User: The target is a DUF402 domain-containing protein from Microbacterium: MNLYLVRNPEGVPVWVAFESDEKHLYTYVQNTGKFHLNAGLHEDFYFDHTMRYEPVDQQAAEAAILSGVGRRDERAFVHIIERYRRDLEALSPETVFGHTLNRS
The starting binder is a nanobody, numbered sequentially along its chain: EVQLVESGGGLVQPGGSLRLSCAASGFTFSEYIMSWVRQAPGKGLEWIGRIGPDGTTKYNPSLQSLVTISRDNSKNTLYLQMNSLRAEDTATYYCARRESSDTGEFYWGQGTTVTVSS

The predicted pose of the binder on its target:
Amino acid sequence: MNLYLVRNPEGVPVWVAFESDEKHLYTYVQNTGKFHLNAGLHEDFYFDHTMRYEPVDQQAAEAAILSGVGRRDERAFVHIIERYRRDLEALSPETVFGHTLNRS
Amino acid sequence: EVQLVESGGGLVQPGGSLRLSCAASGFTFSEYIMSWVRQAPGKGLEWIGRIGPDGTTKYNPSLQSLVTISRDNSKNTLYLQMNSLRAEDTATYYCARRESSDTGEFYWGQGTTVTVSS
């Protein structure tokens, strides 16, 4: 299980990412509550290296999600969020972590 | 609103060639790096390459002899030329633009499917 906290160049956490065994990179999107394939971050993760990728364990990943990492502004990103909501290949936290994501 | 619409996919014989197009709207196309990505059935995403505003390209080394990325800024159109196609090139092909600012996310289309089969 490959989990990352993704920070932008300014050091701000922007995503929790999951790399599958098949080399698919997903990011948790707060607005949908699911992990979505992120092809742009894939390009950066493997080729451009402009973001910072901190390997984290499951507990750290869950804590970041619960604190709000991965929220997109609905007004600024309305059509991206609509696309995420229609994404039939999104992964639930149960699939990624093996259990439901609950507040603690 | 940002829209990327891929076209030109279809059935092609092994050894054939195909040109995919991506019509872009809702942003100043000429200012953005544009990318192509593909996903074969049951496989992970494979980055094909990208082209900058000035026409400078970068390619996945494993594909660089097979593909050429170009753009026509006057038509807001991105192209992918593929040659010497083989069965393993069967995939859904996606046109993508990096979201501006600090997230690294793509805006990307629904894809166009290329099937290489006799």
Where does it sit?

Expert: It covers the target's helical stretch around Gly40, including acidic Glu43, Asp44 and Asp48, while its CDR3 loop also reaches target Trp15, Arg72 and Tyr84. All structures and binding outcomes here are predicted, not measured. Each variant is built on and compared with the reference, the best design so far.

User: What does R98V+D102L do?

Expert: Predicted binding is weaker. In CDR3, Arg98 forms salt bridges with all three target acids, which valine cannot do, while Asp102 only grazes the target. Lost charge pairing is a plausible cause, but the variant cannot be placed reliably, so its contacts are unknown.

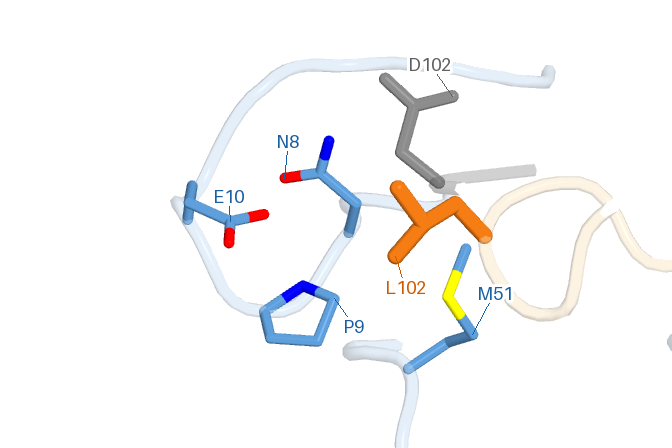
Binder edit D102L, with the old side chain gray, the new one orange, and target Asn8, Pro9, Glu10 and Met51 blue. Here and below, any dashes link polar atoms that lie close in one sampled model; the description keeps to bonds found in a majority of the models.

User: And T56K+G104P+F106L?

Expert: Predicted binding is essentially unchanged, so the reference stays. In CDR3, Pro104 trades glycine's backbone hydrogen bond to target Leu41 for packing against it and its neighbors. Leu106 keeps target Ala39 and Gly40 but loses Glu43, and CDR2 position 56 makes no lasting contact either way. Gains and losses may cancel.

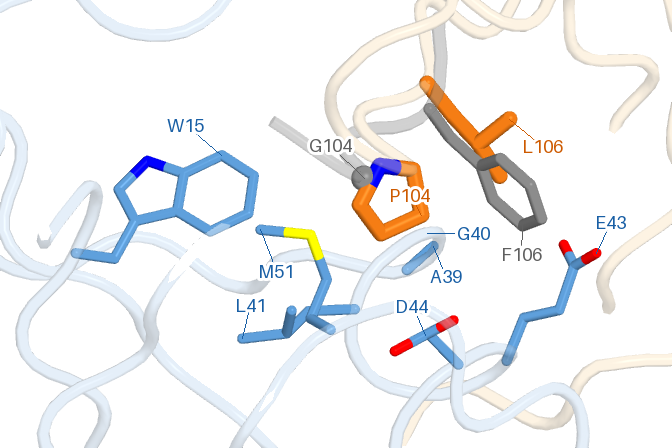
G104P+F106L near target Trp15, Ala39, Gly40 and Leu41.

User: What about E105D+F106V+Y107S?

Expert: This is expected to be a weaker binder. Three CDR3 side chains shrink: Glu105, which bonds to target Arg72 and Tyr84; Phe106, which covers the helix around target Gly40; and Tyr107, which rests against target His79 and Ile80. No dependable arrangement emerges to show which loss matters.

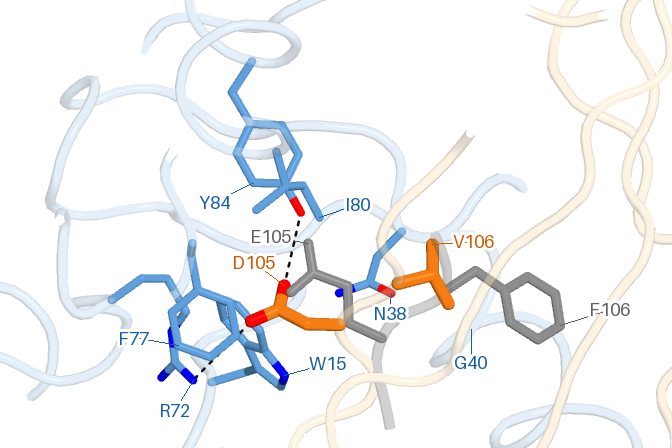
E105D+F106V near target Gly40, Arg72 and Tyr84.

User: How does G104H+F106L fare?

Expert: Predicted binding is stronger, and this becomes the reference. His104 gives up glycine's backbone hydrogen bond but lies against target Gly40, Leu41, Asp44 and Met51, perhaps filling space glycine leaves empty. Leu106 retains target Ala39 and Gly40, and binder Asn60 and Pro61 now meet target Phe47. F106L also appears in the proline variant, which points toward histidine without isolating it.

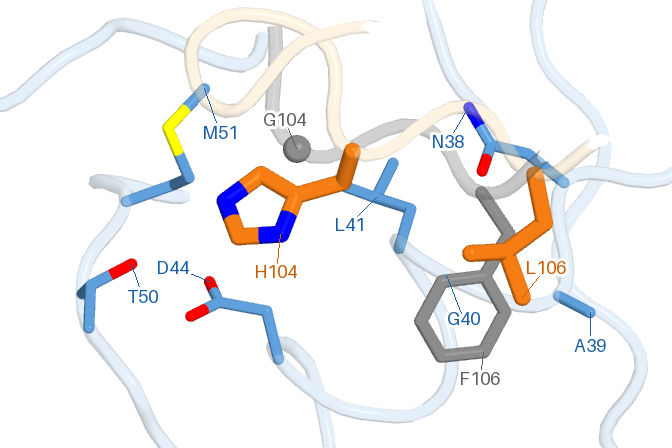
G104H+F106L near target Gly40, Leu41, Asp44 and Met51.

User: What happens with H104F+L106M?

Expert: The pair is predicted to destabilize the complex. Phe104 touches the same target residues as histidine, while Met106 keeps target Gly40 but loses Ala39. A polar ring may be better suited beside target Asp44, or branched leucine may fit the helix more snugly.

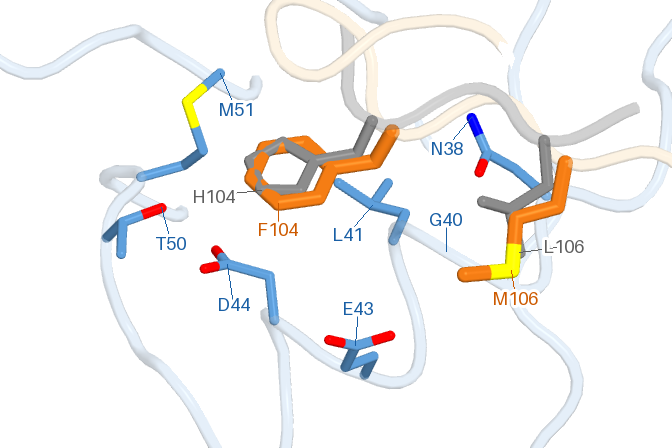
H104F+L106M near target Gly40, Asp44 and Thr50.

User: And R50A+D102S?

Expert: Predicted binding weakens. Arg50 in CDR2 forms salt bridges with target Glu43 and Asp48, whereas alanine only brushes Glu43. Binder position 102 is peripheral before and after, so removing a positive charge from this acidic patch is the likelier cause.

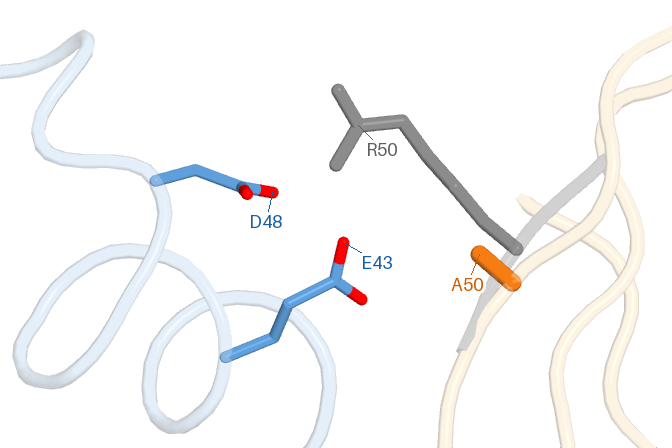
R50A near target Glu43 and Asp48.

User: What does T103M+E105D+L106I do?

Expert: It is expected to be a much weaker binder. Thr103 in CDR3 nestles against target Val14, Trp15 and Arg72, with backbone hydrogen bonds to Trp15 and Asn38. Methionine keeps only the Arg72 contact, suggesting it is too long to fit. Asp105 preserves glutamate's polar bonds but loses target Ile80, and Ile106 keeps leucine's partners.

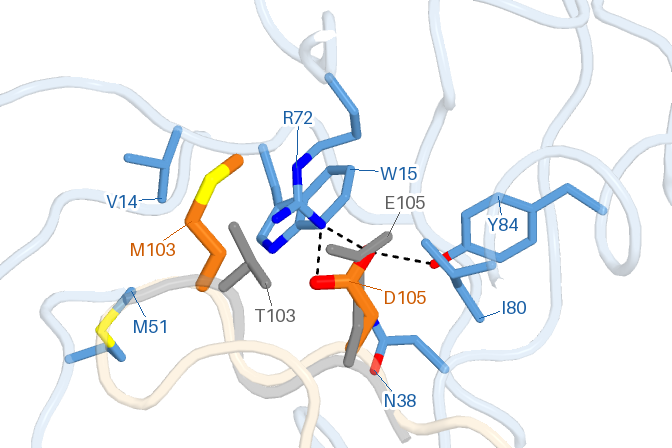
T103M+E105D near target Val14, Trp15, Asn38 and Arg72.

User: How about R50K+E105D+L106M?

Expert: Predicted binding is weaker, although each edit is conservative. Lys50 and Asp105 keep their salt bridges, and Met106 keeps its packing partners. However, the shorter Asp105 no longer presses against target Arg72 and Ile80, and binder Thr103 loses target Val14 and Asn38. Matching charge alone seems insufficient.

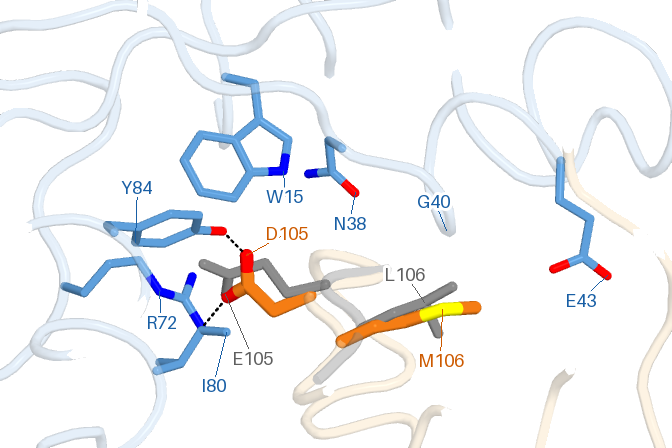
E105D+L106M near target Gly40, Arg72 and Ile80.

User: And H104F+E105H?

Expert: These edits are predicted to destabilize the complex greatly. Phe104 keeps histidine's partners, and His105 still hydrogen-bonds to target Tyr84, but the salt bridge to target Arg72 disappears. That loss probably contributes, as may binder Thr103 again losing target Val14 and Asn38.

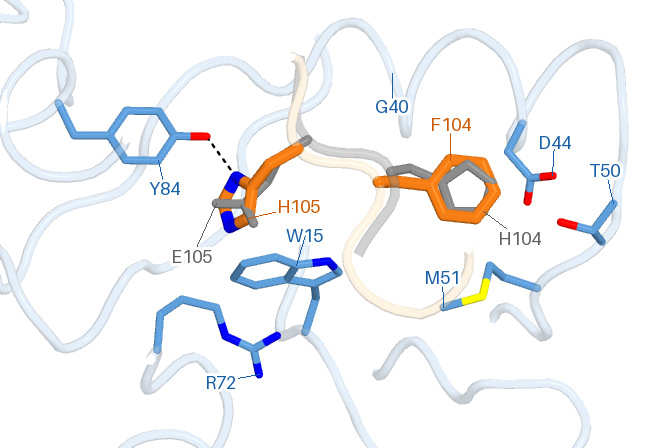
H104F+E105H near target Asp44, Arg72 and Tyr84.

User: What about I33K+T56D+Y107F?

Expert: This is expected to be a stronger binder, and it becomes the reference. In CDR1, Lys33 forms a salt bridge with target Asp48, where isoleucine has no consistent contact. Asp56 stays unengaged, and Phe107 only skims target Arg83, giving up tyrosine's packing there and on His79. Binder Ser35 and Arg98 gain hydrogen bonds to target Glu43 and the Gly40 backbone, respectively. The added charge pair is a plausible reason, though no edit is tested alone.

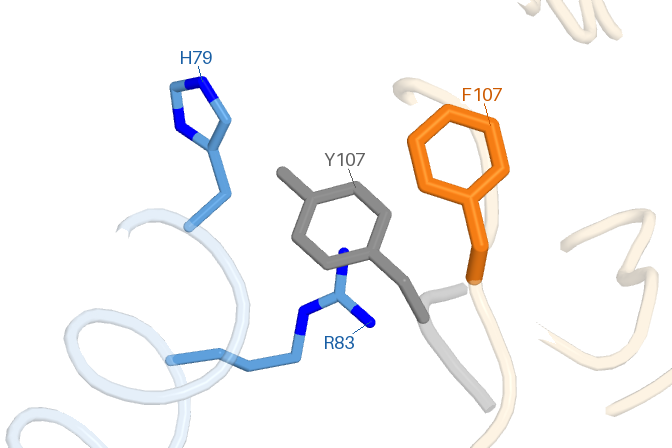
Y107F near target His79 and Arg83.

User: How does R98L+S101K+E105D fare?

Expert: Predicted binding is far weaker. Leu98 loses arginine's hold on target Gly40 and Glu43. Asp105 keeps target Ile80 and its hydrogen bond to Tyr84, but loses Trp15 and Arg72. Lys101 in CDR3 adds only a glancing touch on target Met51, and binder Asp102 approaches the like-charged target Glu10. Broken charge pairing probably explains much of the drop.

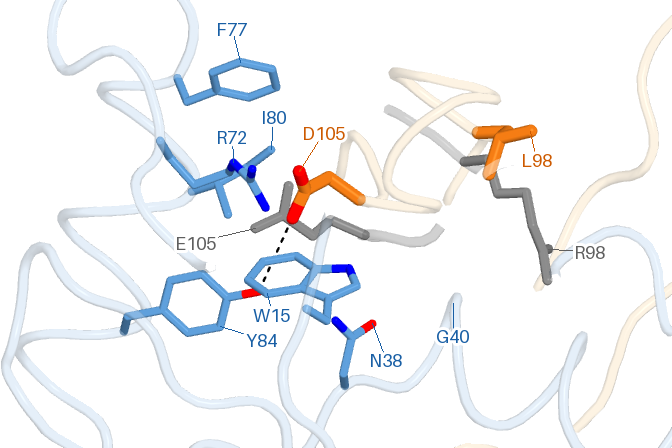
R98L+E105D near target Trp15, Gly40 and Arg72.

User: And S35R+T103N+F107R?

Expert: A much weaker binder is expected. Arg35 in CDR1 turns serine's hydrogen bond with target Glu43 into a salt bridge, and Arg107 meets target His79. But Asn103 retains only target Trp15 among threonine's partners, and binder Arg98 leaves target Gly40. These losses apparently outweigh the new contacts.

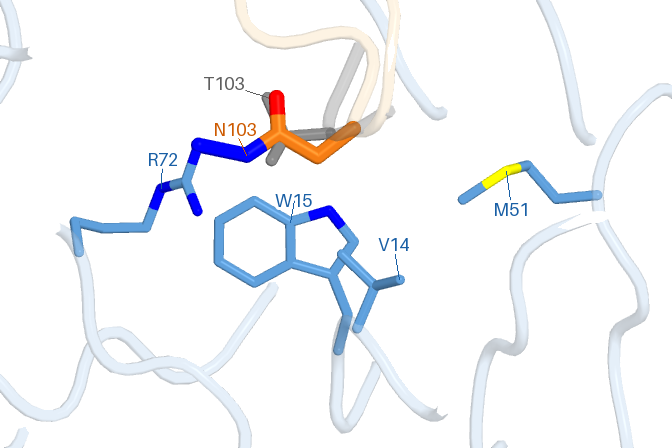
T103N near target Val14, Trp15, Met51 and Arg72.

User: What does T103I+E105D do?

Expert: It is predicted to destabilize the complex severely. Ile103 keeps the backbone hydrogen bond to target Trp15 and contact with Arg72, but loses Val14 and Asn38 while picking up Phe77. Asp105 retains only its hydrogen bond to target Tyr84. A bulkier residue beside a shorter one may unseat this part of CDR3.

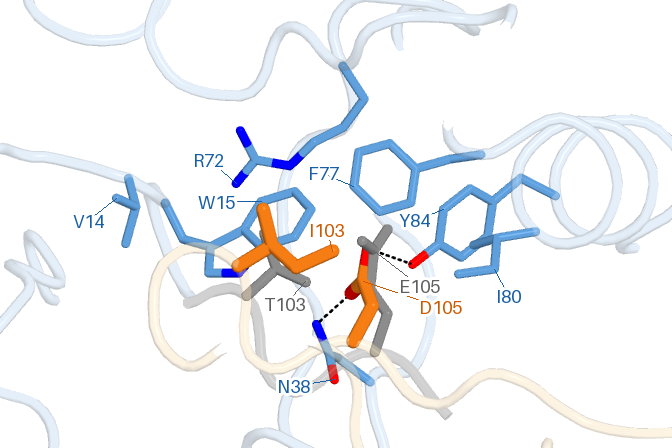
T103I+E105D near target Trp15, Arg72, Phe77 and Tyr84.

User: What about K58R+H104F+L106M?

Expert: Predicted binding is much weaker. Arg58 in CDR2 rests on target Phe47 as lysine does. Phe104 lacks the hydrogen bond that His104 makes to target Thr50 in this reference, Met106 loses target Gly40, and binder Arg98 loses it too. This again suggests that histidine's polarity matters, though the edits cannot be separated.

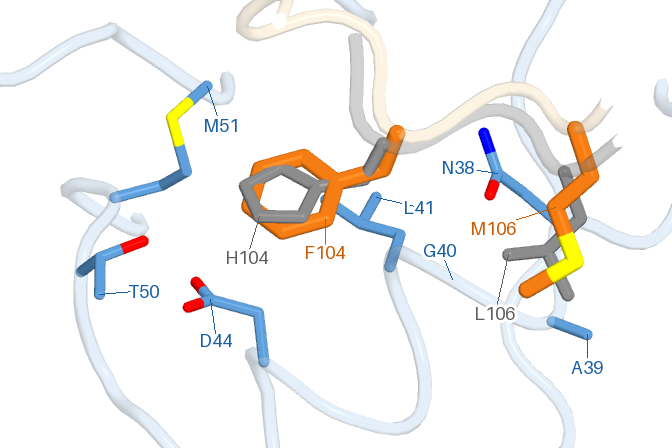
H104F+L106M near target Ala39, Gly40 and Thr50.

User: And S35R+Y59M+R98K?

Expert: The variant is expected to bind more weakly. Arg35 pairs with target Glu43, but Lys98 scarcely reaches that acid and loses target Gly40. Met59 in CDR2 drops a faint contact with target Phe47, and binder Lys33 parts from target Asp48. Lysine may be unable to reproduce arginine's broader hydrogen bonding, or Arg35 may compete for the same acid.

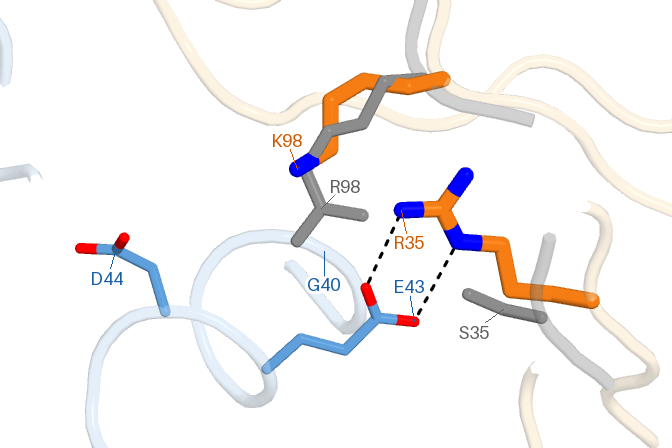
S35R+R98K near target Gly40, Glu43 and Asp44.

User: How does E99V+T103E fare?

Expert: Predicted binding is far weaker. In CDR3, Val99 gains packing against target Phe77 and Ile80, where glutamate has no persistent contact. Glu103 pairs with target Arg72 and touches Phe77, but abandons Val14, Trp15 and Asn38. Binder Arg98 also loses target Gly40 and Glu43. The new contacts seem a poor exchange for the old ones.

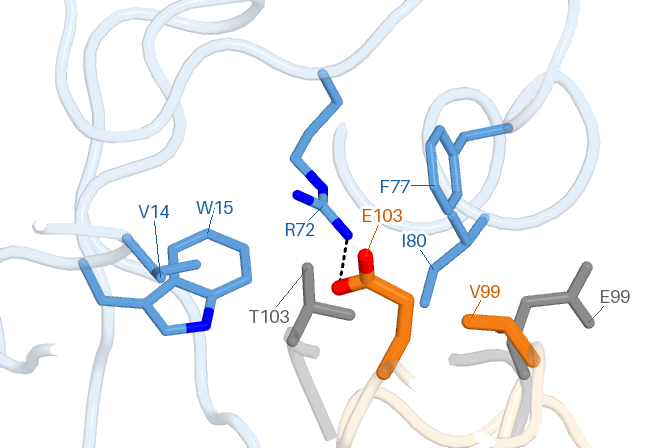
E99V+T103E near target Trp15, Arg72, Phe77 and Ile80.

User: Which design is best overall?

Expert: The one carrying I33K+T56D+G104H+F106L+Y107F has a confidently modelled interface and far stronger predicted binding than the start: EVQLVESGGGLVQPGGSLRLSCAASGFTFSEYKMSWVRQAPGKGLEWIGRIGPDGDTKYNPSLQSLVTISRDNSKNTLYLQMNSLRAEDTATYYCARRESSDTHELFWGQGTTVTVSS

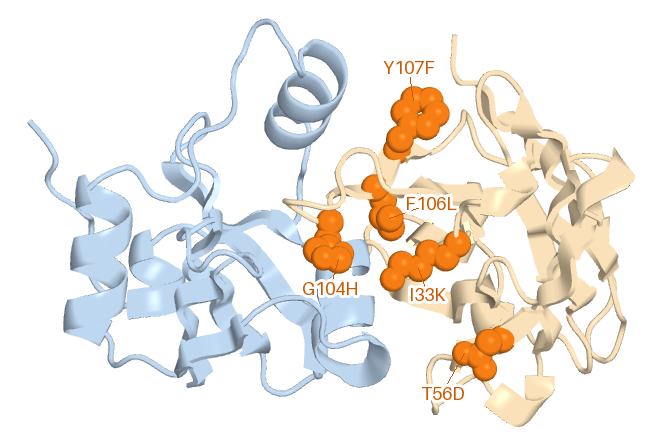
The whole final complex, target pale blue and binder pale orange, with side chains that differ from the start as orange spheres.

User: What does this target want from a binder?

Expert: The predictions favor positive side chains facing target Glu43 and Asp48, supplied by binder Lys33, Arg50 and Arg98, with small, polar Ser35 alongside. Binder Trp47 and Lys58 cover target Phe47.

In CDR3, they favor compact Thr103 against target Val14 and Trp15, the polar ring of His104 beside target Asp44 and Thr50, Glu105 reaching target Arg72 and Tyr84, and hydrophobic Leu106 over target Ala39 and Gly40.

Because the edits come in groups, each preference is an inference. Still, the predictions argue against replacing binder Arg50 or Arg98, enlarging Ser35 or Thr103, shortening or neutralizing Glu105, and placing phenylalanine at 104 or methionine at 106. They also discourage gaining a new salt bridge at the cost of established CDR3 contacts.